Engineer: The target is a DUF7716 domain-containing protein from Bacillaceae.

Target sequence: MDSFTELKNILINAKELPWNEYLFLPIDKNWSLDSVCSVINWDQLDENELEDDGDTPKIAKENKLIYALDIATIQEIVDNAQQQRPQCWESDLFEAFLYYYYNDAFITFK

Starting minibinder: MSKASRNAREAILRRLHKLLQENEPLRQEFFRFRQQSPKGGEEGDIALLEALAQAAAEQGNPEAYERVLSLYLEMRAARQ

Analyst: Every structure here, and every gain, loss or tie, is computed rather than measured.

Engineer: The first candidate puts methionine in place of the binder's Leu13, which grazes target Asp70, and lysine in place of Gly41, whose backbone hydrogen-bonds to target Tyr100. Would it bind better or worse?

Analyst: Far worse, by prediction, with no reliable pose. A long side chain may crowd the loop at Gly41, though Met13 could contribute.

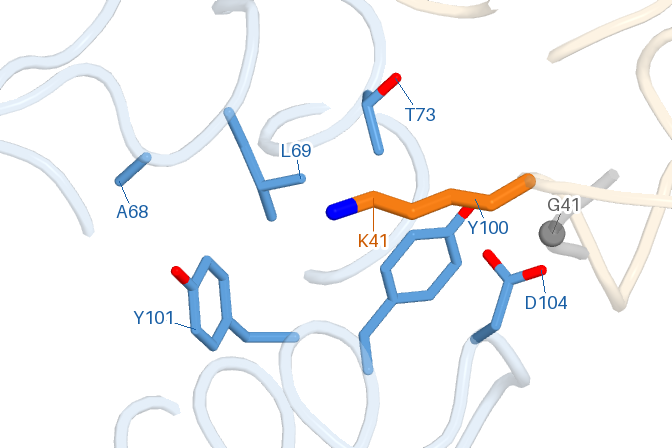
Lysine replacing Gly41 near target Tyr100, with old side chains gray, new ones orange and target residues blue. In every panel, a dashed line is a polar contact in that particular model; the discussion ignores those that don't recur across predictions.

Engineer: Binder Arg14 packs against target Tyr22 and Trp42 and forms salt bridges with Asp43 and Asp55; binder Lys18 touches that same Asp43. Does lysine at 14 with phenylalanine at 18 improve or worsen binding?

Analyst: It worsens predicted binding sharply, leaving placement uncertain. Lysine keeps the charge but may not span two acids as arginine's broad tip does.

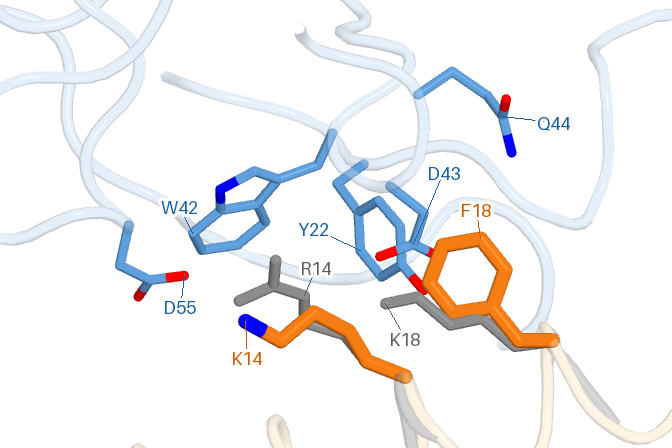
Lys14 and Phe18 near target Trp42, Asp43 and Asp55.

Engineer: Suppose leucine replaces Arg14, and valine replaces Arg9, which forms a salt bridge with target Asp104. An upgrade?

Analyst: No, a steep predicted downgrade, without a dependable pose. Neither side chain can pair with an acid, which is the likely problem.

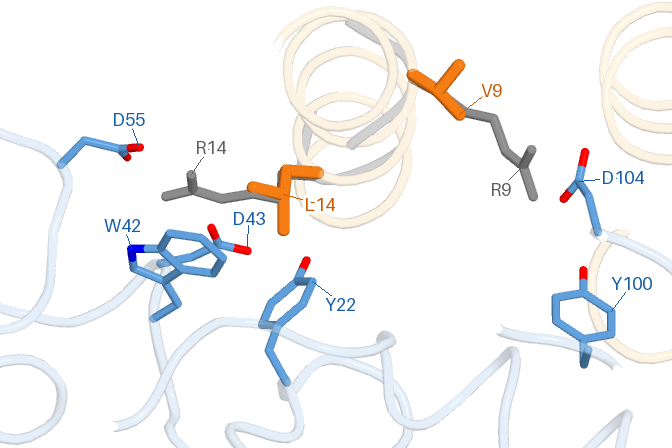
Leu14 and Val9 near target Asp43, Asp55 and Asp104.

Engineer: Take leucine at 14 again, with isoleucine in place of Met1, lysine in place of Gln21 and serine in place of Glu42. On the target, Met1 brushes Asp104, Gln21 rests on Trp19, and Glu42 makes a backbone hydrogen bond to Asp104. Is binding weaker?

Analyst: Yes, much weaker in the model, which finds no convincing arrangement. Losing Arg14 is a recurring suspect, but it never changes alone.

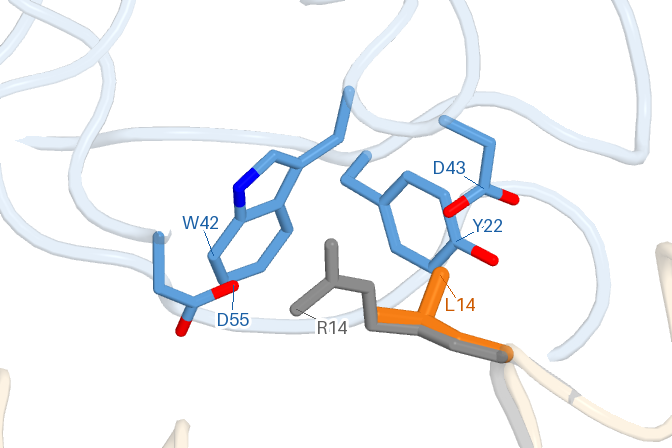
Leu14 near target Tyr22, Trp42, Asp43 and Asp55.

Engineer: Is it a gain or a loss to put lysines in place of Arg9 and Arg14, the acid-pairing arginines, with tryptophan for Gly41 and tyrosine for Glu42, the backbone contacts?

Analyst: Seemingly a large loss, with no trustworthy predicted pose. The charges survive, so side-chain shape may matter at 14 or in the loop.

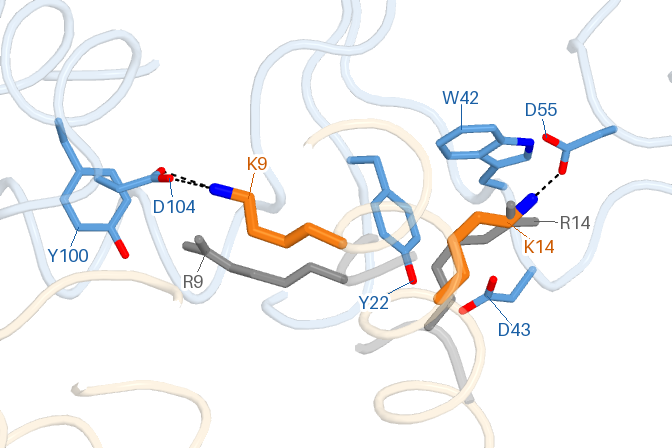
Lys14 and Lys9 near target Asp43, Asp55 and Asp104.

Engineer: Binder Arg34 hydrogen-bonds to target Gln75 and both packs and pairs with Glu76; binder Pro38 skims target Phe106. Would isoleucine at 34 and tryptophan at 38 bind better or worse?

Analyst: Far worse, as computed, and the docking is unresolved. Isoleucine may suit this polar patch poorly, or tryptophan may be too large.

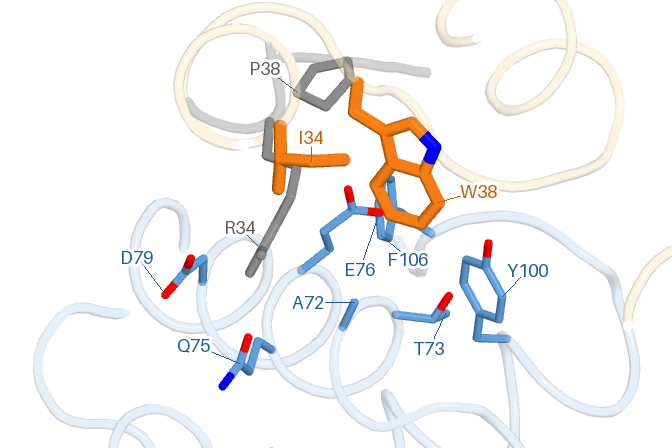
Ile34 and Trp38 near target Gln75, Glu76 and Phe106.

Engineer: Does methionine in place of Arg9, with glutamine in place of Arg34, improve or worsen things? Those arginines pair with target Asp104 and Glu76.

Analyst: It greatly worsens the prediction, and no firm pose emerges. Methionine's inability to pair with Asp104 may matter, but the two effects cannot be separated here.

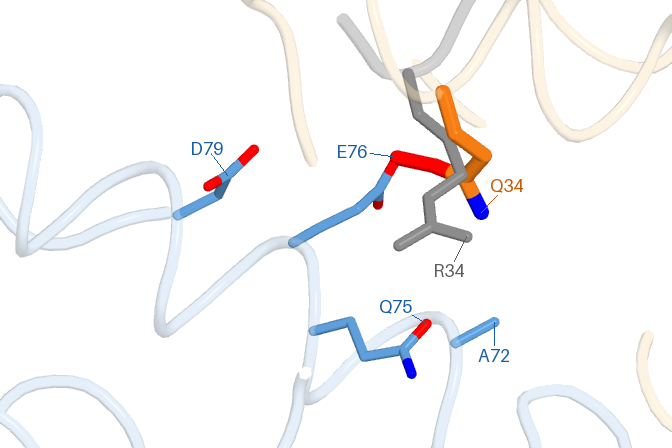
Gln34 near target Gln75 and Glu76.

Engineer: Binder His17 packs against target Trp19, Tyr22 and Asp70, hydrogen-bonding to Tyr22; binder Leu20 also lies on Trp19. Would glutamine at 17 and arginine at 20 be an upgrade?

Analyst: No, a major predicted downgrade. The pose shifts: Gln17 hydrogen-bonds to target Tyr67, and Arg20 pairs with Asp70. Other salt bridges appear too, but binder positions 17, 20 and 27 all leave Trp19, and binder Glu10 leaves target Trp42 and Tyr67. The new pairings apparently cannot repay that aromatic packing.

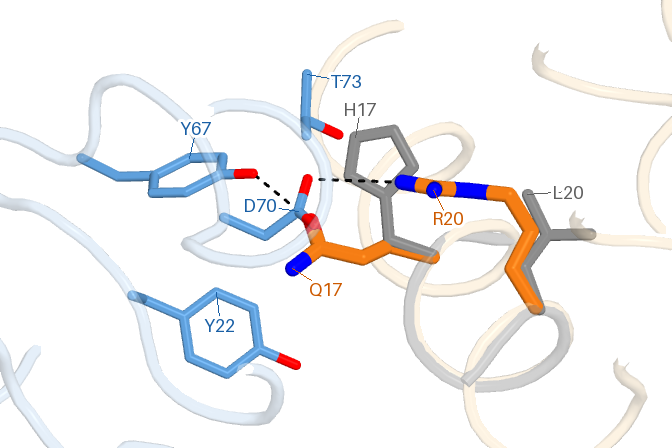
Gln17 and Arg20 near target Tyr22, Tyr67 and Asp70.

Engineer: Does isoleucine in place of Leu20, on target Trp19, plus threonine in place of Gly40, which brushes target Tyr100, Asp104 and Phe106, weaken binding?

Analyst: Yes, heavily in the prediction, with no clear placement. Both branch close to the backbone, which might strain the helix or loop.

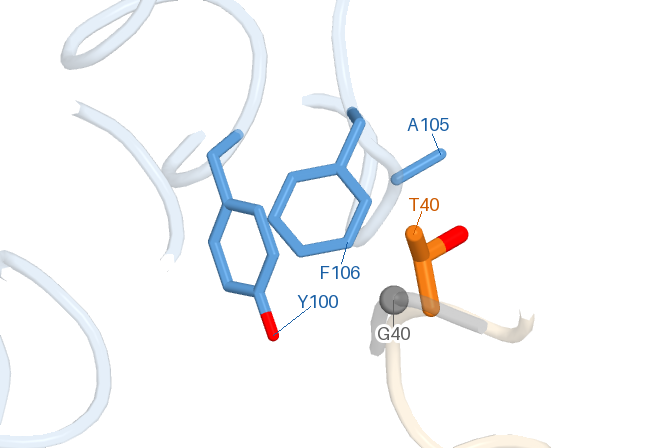
Thr40 near target Tyr100 and Phe106.

Engineer: Gain or loss for tyrosine in place of Arg34, beside target Gln75 and Glu76, and valine in place of Gly41, bonded to target Tyr100?

Analyst: Apparently a large loss; the computed pose is unreliable. Every candidate altering Gly41 so far fares badly, suggesting little room there, though each carries other replacements.

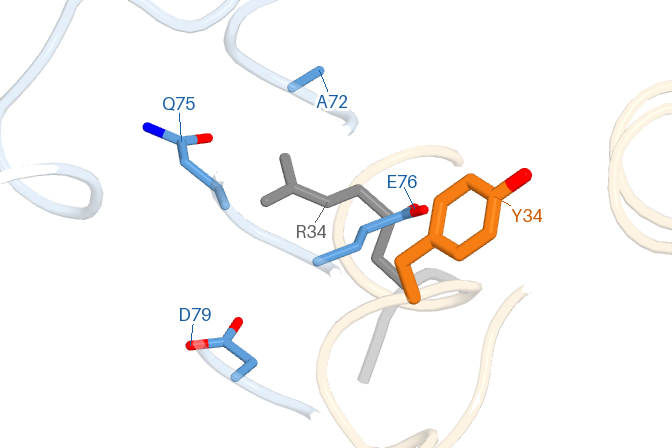
Tyr34 near target Gln75 and Glu76.

Engineer: Next, glutamine replaces Met1 and leucine replaces Arg9, both by target Asp104. Methionine replaces Phe31, on target Trp19, and phenylalanine replaces Arg34, at target Glu76. Better or worse?

Analyst: Predicted to be far worse, with no credible pose. Two salt bridges and an aromatic contact are at stake, so the cause is unclear.

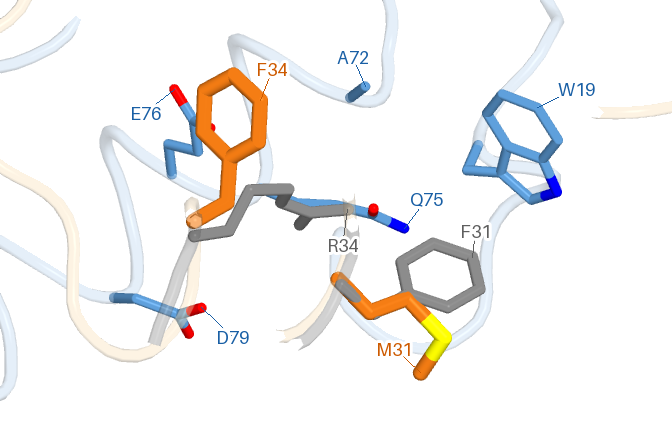
Phe34 and Met31 near target Glu76 and Trp19.

Engineer: Binder Glu10 packs on target Trp42 and Tyr67, near the like-charged Asp55; binder Phe30 touches target Trp19 and Ala72. Does lysine at 10 and threonine at 30 improve binding, alongside leucine for Lys18, by target Asp43, and glutamine for Glu42, by target Asp104?

Analyst: It worsens modelled binding severely, leaving the pose undetermined. Any relief of repulsion may be outweighed by losing Phe30's ring.

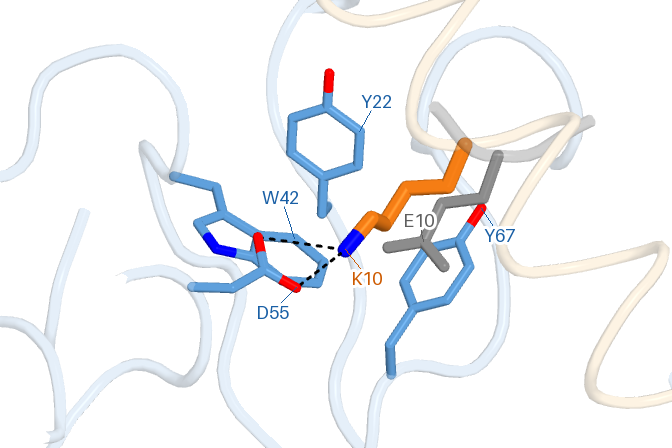
Lys10 near target Trp42, Asp55 and Tyr67.

Engineer: Suppose phenylalanine replaces Arg6, which grazes target Tyr101, with lysine for Arg9, histidine for Lys18 and methionine for Pro38. Those three meet target Asp104, Asp43 and, faintly, Phe106. An upgrade?

Analyst: No, more of a wash in the prediction, so the parent sequence stays. Phe6 packs against target Tyr67 and Tyr101, while His18 loses steady contact, perhaps cancelling out. Lys9 keeps the Asp104 salt bridge, suggesting either positive residue serves there.

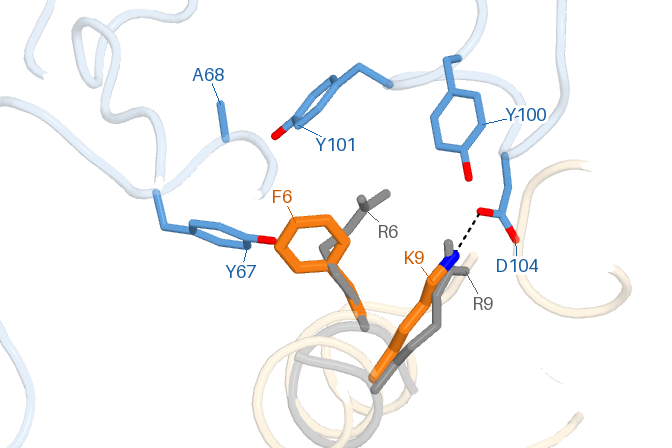
Phe6 and Lys9 near target Tyr67, Tyr101 and Asp104.

Engineer: Is binding weaker with serine in place of His17, among target Trp19, Tyr22 and Asp70, and lysine in place of Glu42, bonded to target Asp104?

Analyst: Yes, predicted to be much weaker. Lys42 retains the backbone bond, but Ser17 only skims its neighbours and loses the Tyr22 hydrogen bond. The missing histidine ring is the likelier cause.

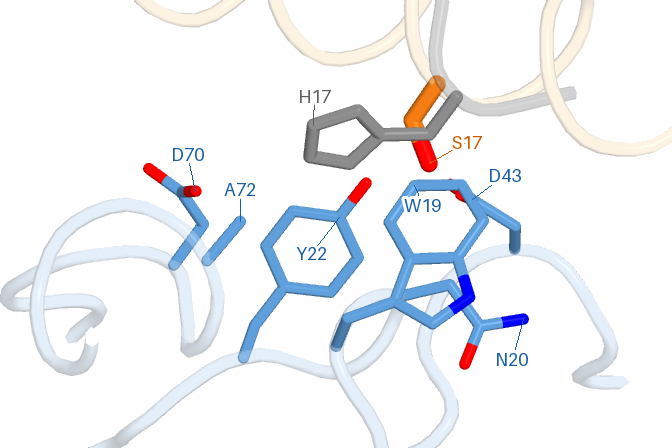
Ser17 near target Trp19, Tyr22 and Asp70.

Engineer: Gain or loss for arginine in place of Lys18, which touches target Asp43, and glutamine in place of Asp45, which has no steady contact?

Analyst: Seemingly a gain, and on that prediction this becomes the parent sequence. Arg18 adds a salt bridge to Asp43, while Gln45 brushes target Thr73 and Tyr100. The bridge could help, as could shedding negative charge against an acidic target.

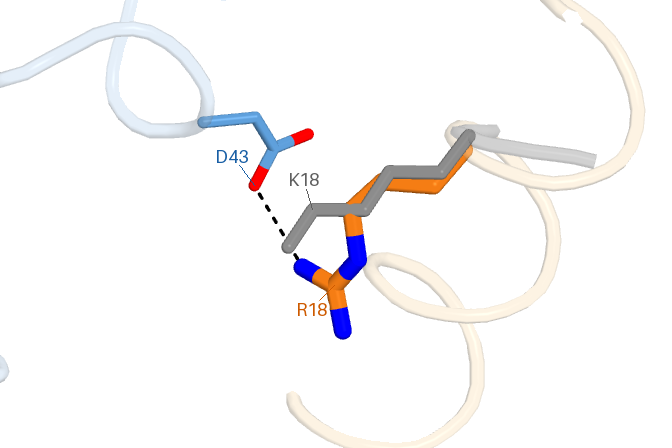
Arg18 beside target Asp43.

Engineer: Now glutamate replaces Lys3, which has no stable contact, and glutamine replaces Arg18, the new partner of target Asp43. Better or worse than the parent sequence?

Analyst: Better, by prediction, so both carry forward. Gln18 gives up its bridge, but Glu3 forms one with target Lys29. That plausibly compensates, even though binder Arg6 now sits near the same positive charge.

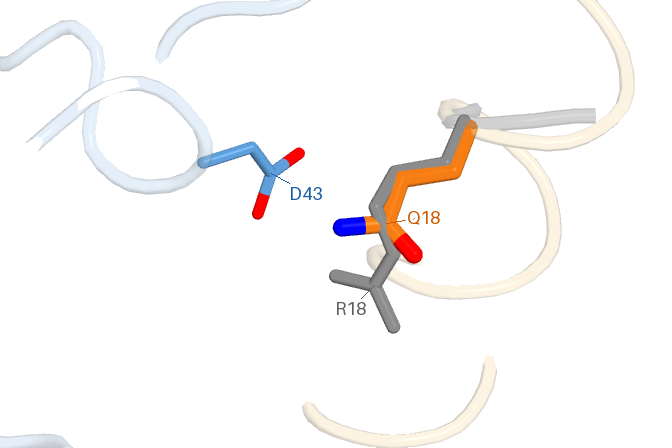
Gln18 beside target Asp43.

Engineer: Does leucine in place of Arg9, paired with target Asp104, and isoleucine in place of Arg34, touching target Gln75 and Glu76, improve or worsen binding?

Analyst: It worsens the prediction drastically, with no settled pose. Again, an uncharged position 9 accompanies a large loss, although Ile34 may share responsibility.

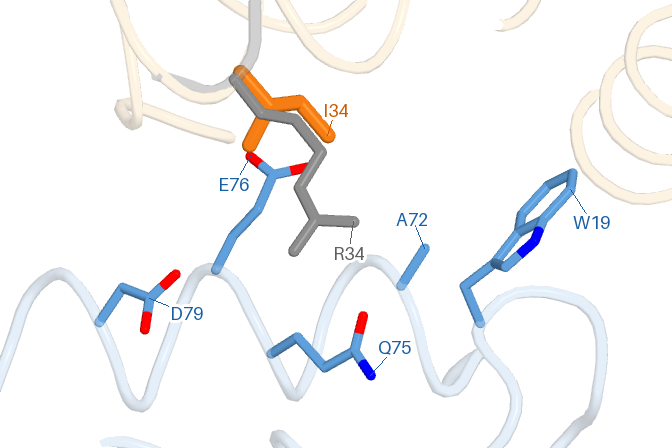
Ile34 near target Gln75 and Glu76.

Engineer: Suppose valine replaces Glu10, still on target Trp42 and Tyr67 near Asp55. Arginine replaces Gln18, which grazes target Asp43; glutamine replaces Arg34, at target Gln75 and Glu76; and phenylalanine replaces Pro38, which skims target Glu76 and Phe106. An upgrade?

Analyst: Yes, a predicted upgrade, and all four are kept. Val10 packs against target Tyr22, Trp42 and Tyr67 without repelling Asp55. Arg18 restores its bridge, and Phe38 packs on Glu76 and Phe106. Gln34 keeps touching Glu76 but loses the Gln75 bond, and two hydrogen bonds elsewhere also go. Better packing and charge matching probably combine. Glutamine's tolerance here points to Met9 as the earlier problem, though the background differs.

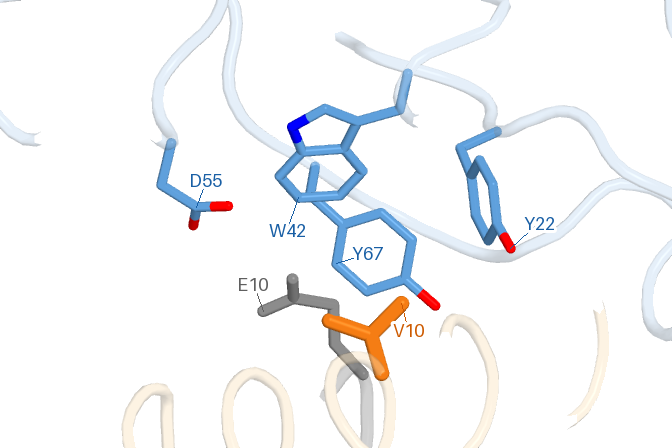
Val10 near target Tyr22, Trp42, Asp55 and Tyr67.

Engineer: Which design is best overall?

Analyst: That last candidate, predicted to bind far better than the start, with a confidently modelled interface. It carries Glu3, Val10, Arg18, Gln34, Phe38 and Gln45.

Final sequence: MSEASRNARVAILRRLHRLLQENEPLRQEFFRFQQQSFKGGEEGQIALLEALAQAAAEQGNPEAYERVLSLYLEMRAARQ

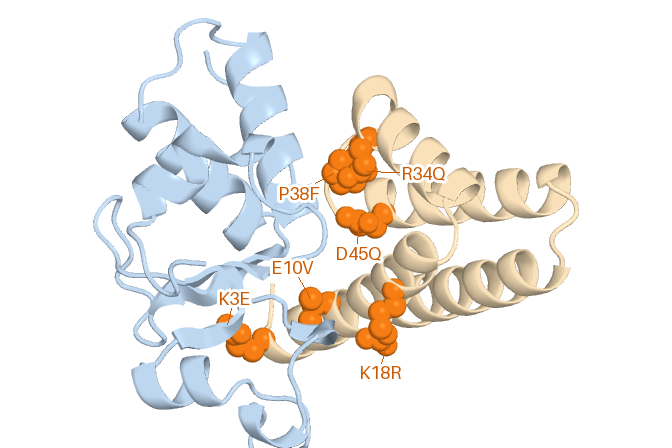
The final complex, target pale blue and binder pale orange, with side chains that differ from the start as orange spheres.

Engineer: What does this target want from a binder?

Analyst: The predictions favor positive side chains facing its acids: arginine at 14 for Asp43 and Asp55, and arginine or lysine at 9 for Asp104. Arg18 adds a dispensable bridge to Asp43, and Glu3 suits the target's Lys29.

They also favor covering its aromatic rings: binder His17, Leu20, Gln21, Arg27, Phe30 and Phe31 around Trp19, a small hydrophobic residue at 10 against Tyr22, Trp42 and Tyr67, and phenylalanine at 38 against Phe106.

They disfavor removing the charge at 9, replacing Arg14 or His17, putting hydrophobic or aromatic residues at 34, and adding side chains at Gly40 or Gly41. Because replacements always come in groups, each single-position preference remains an inference.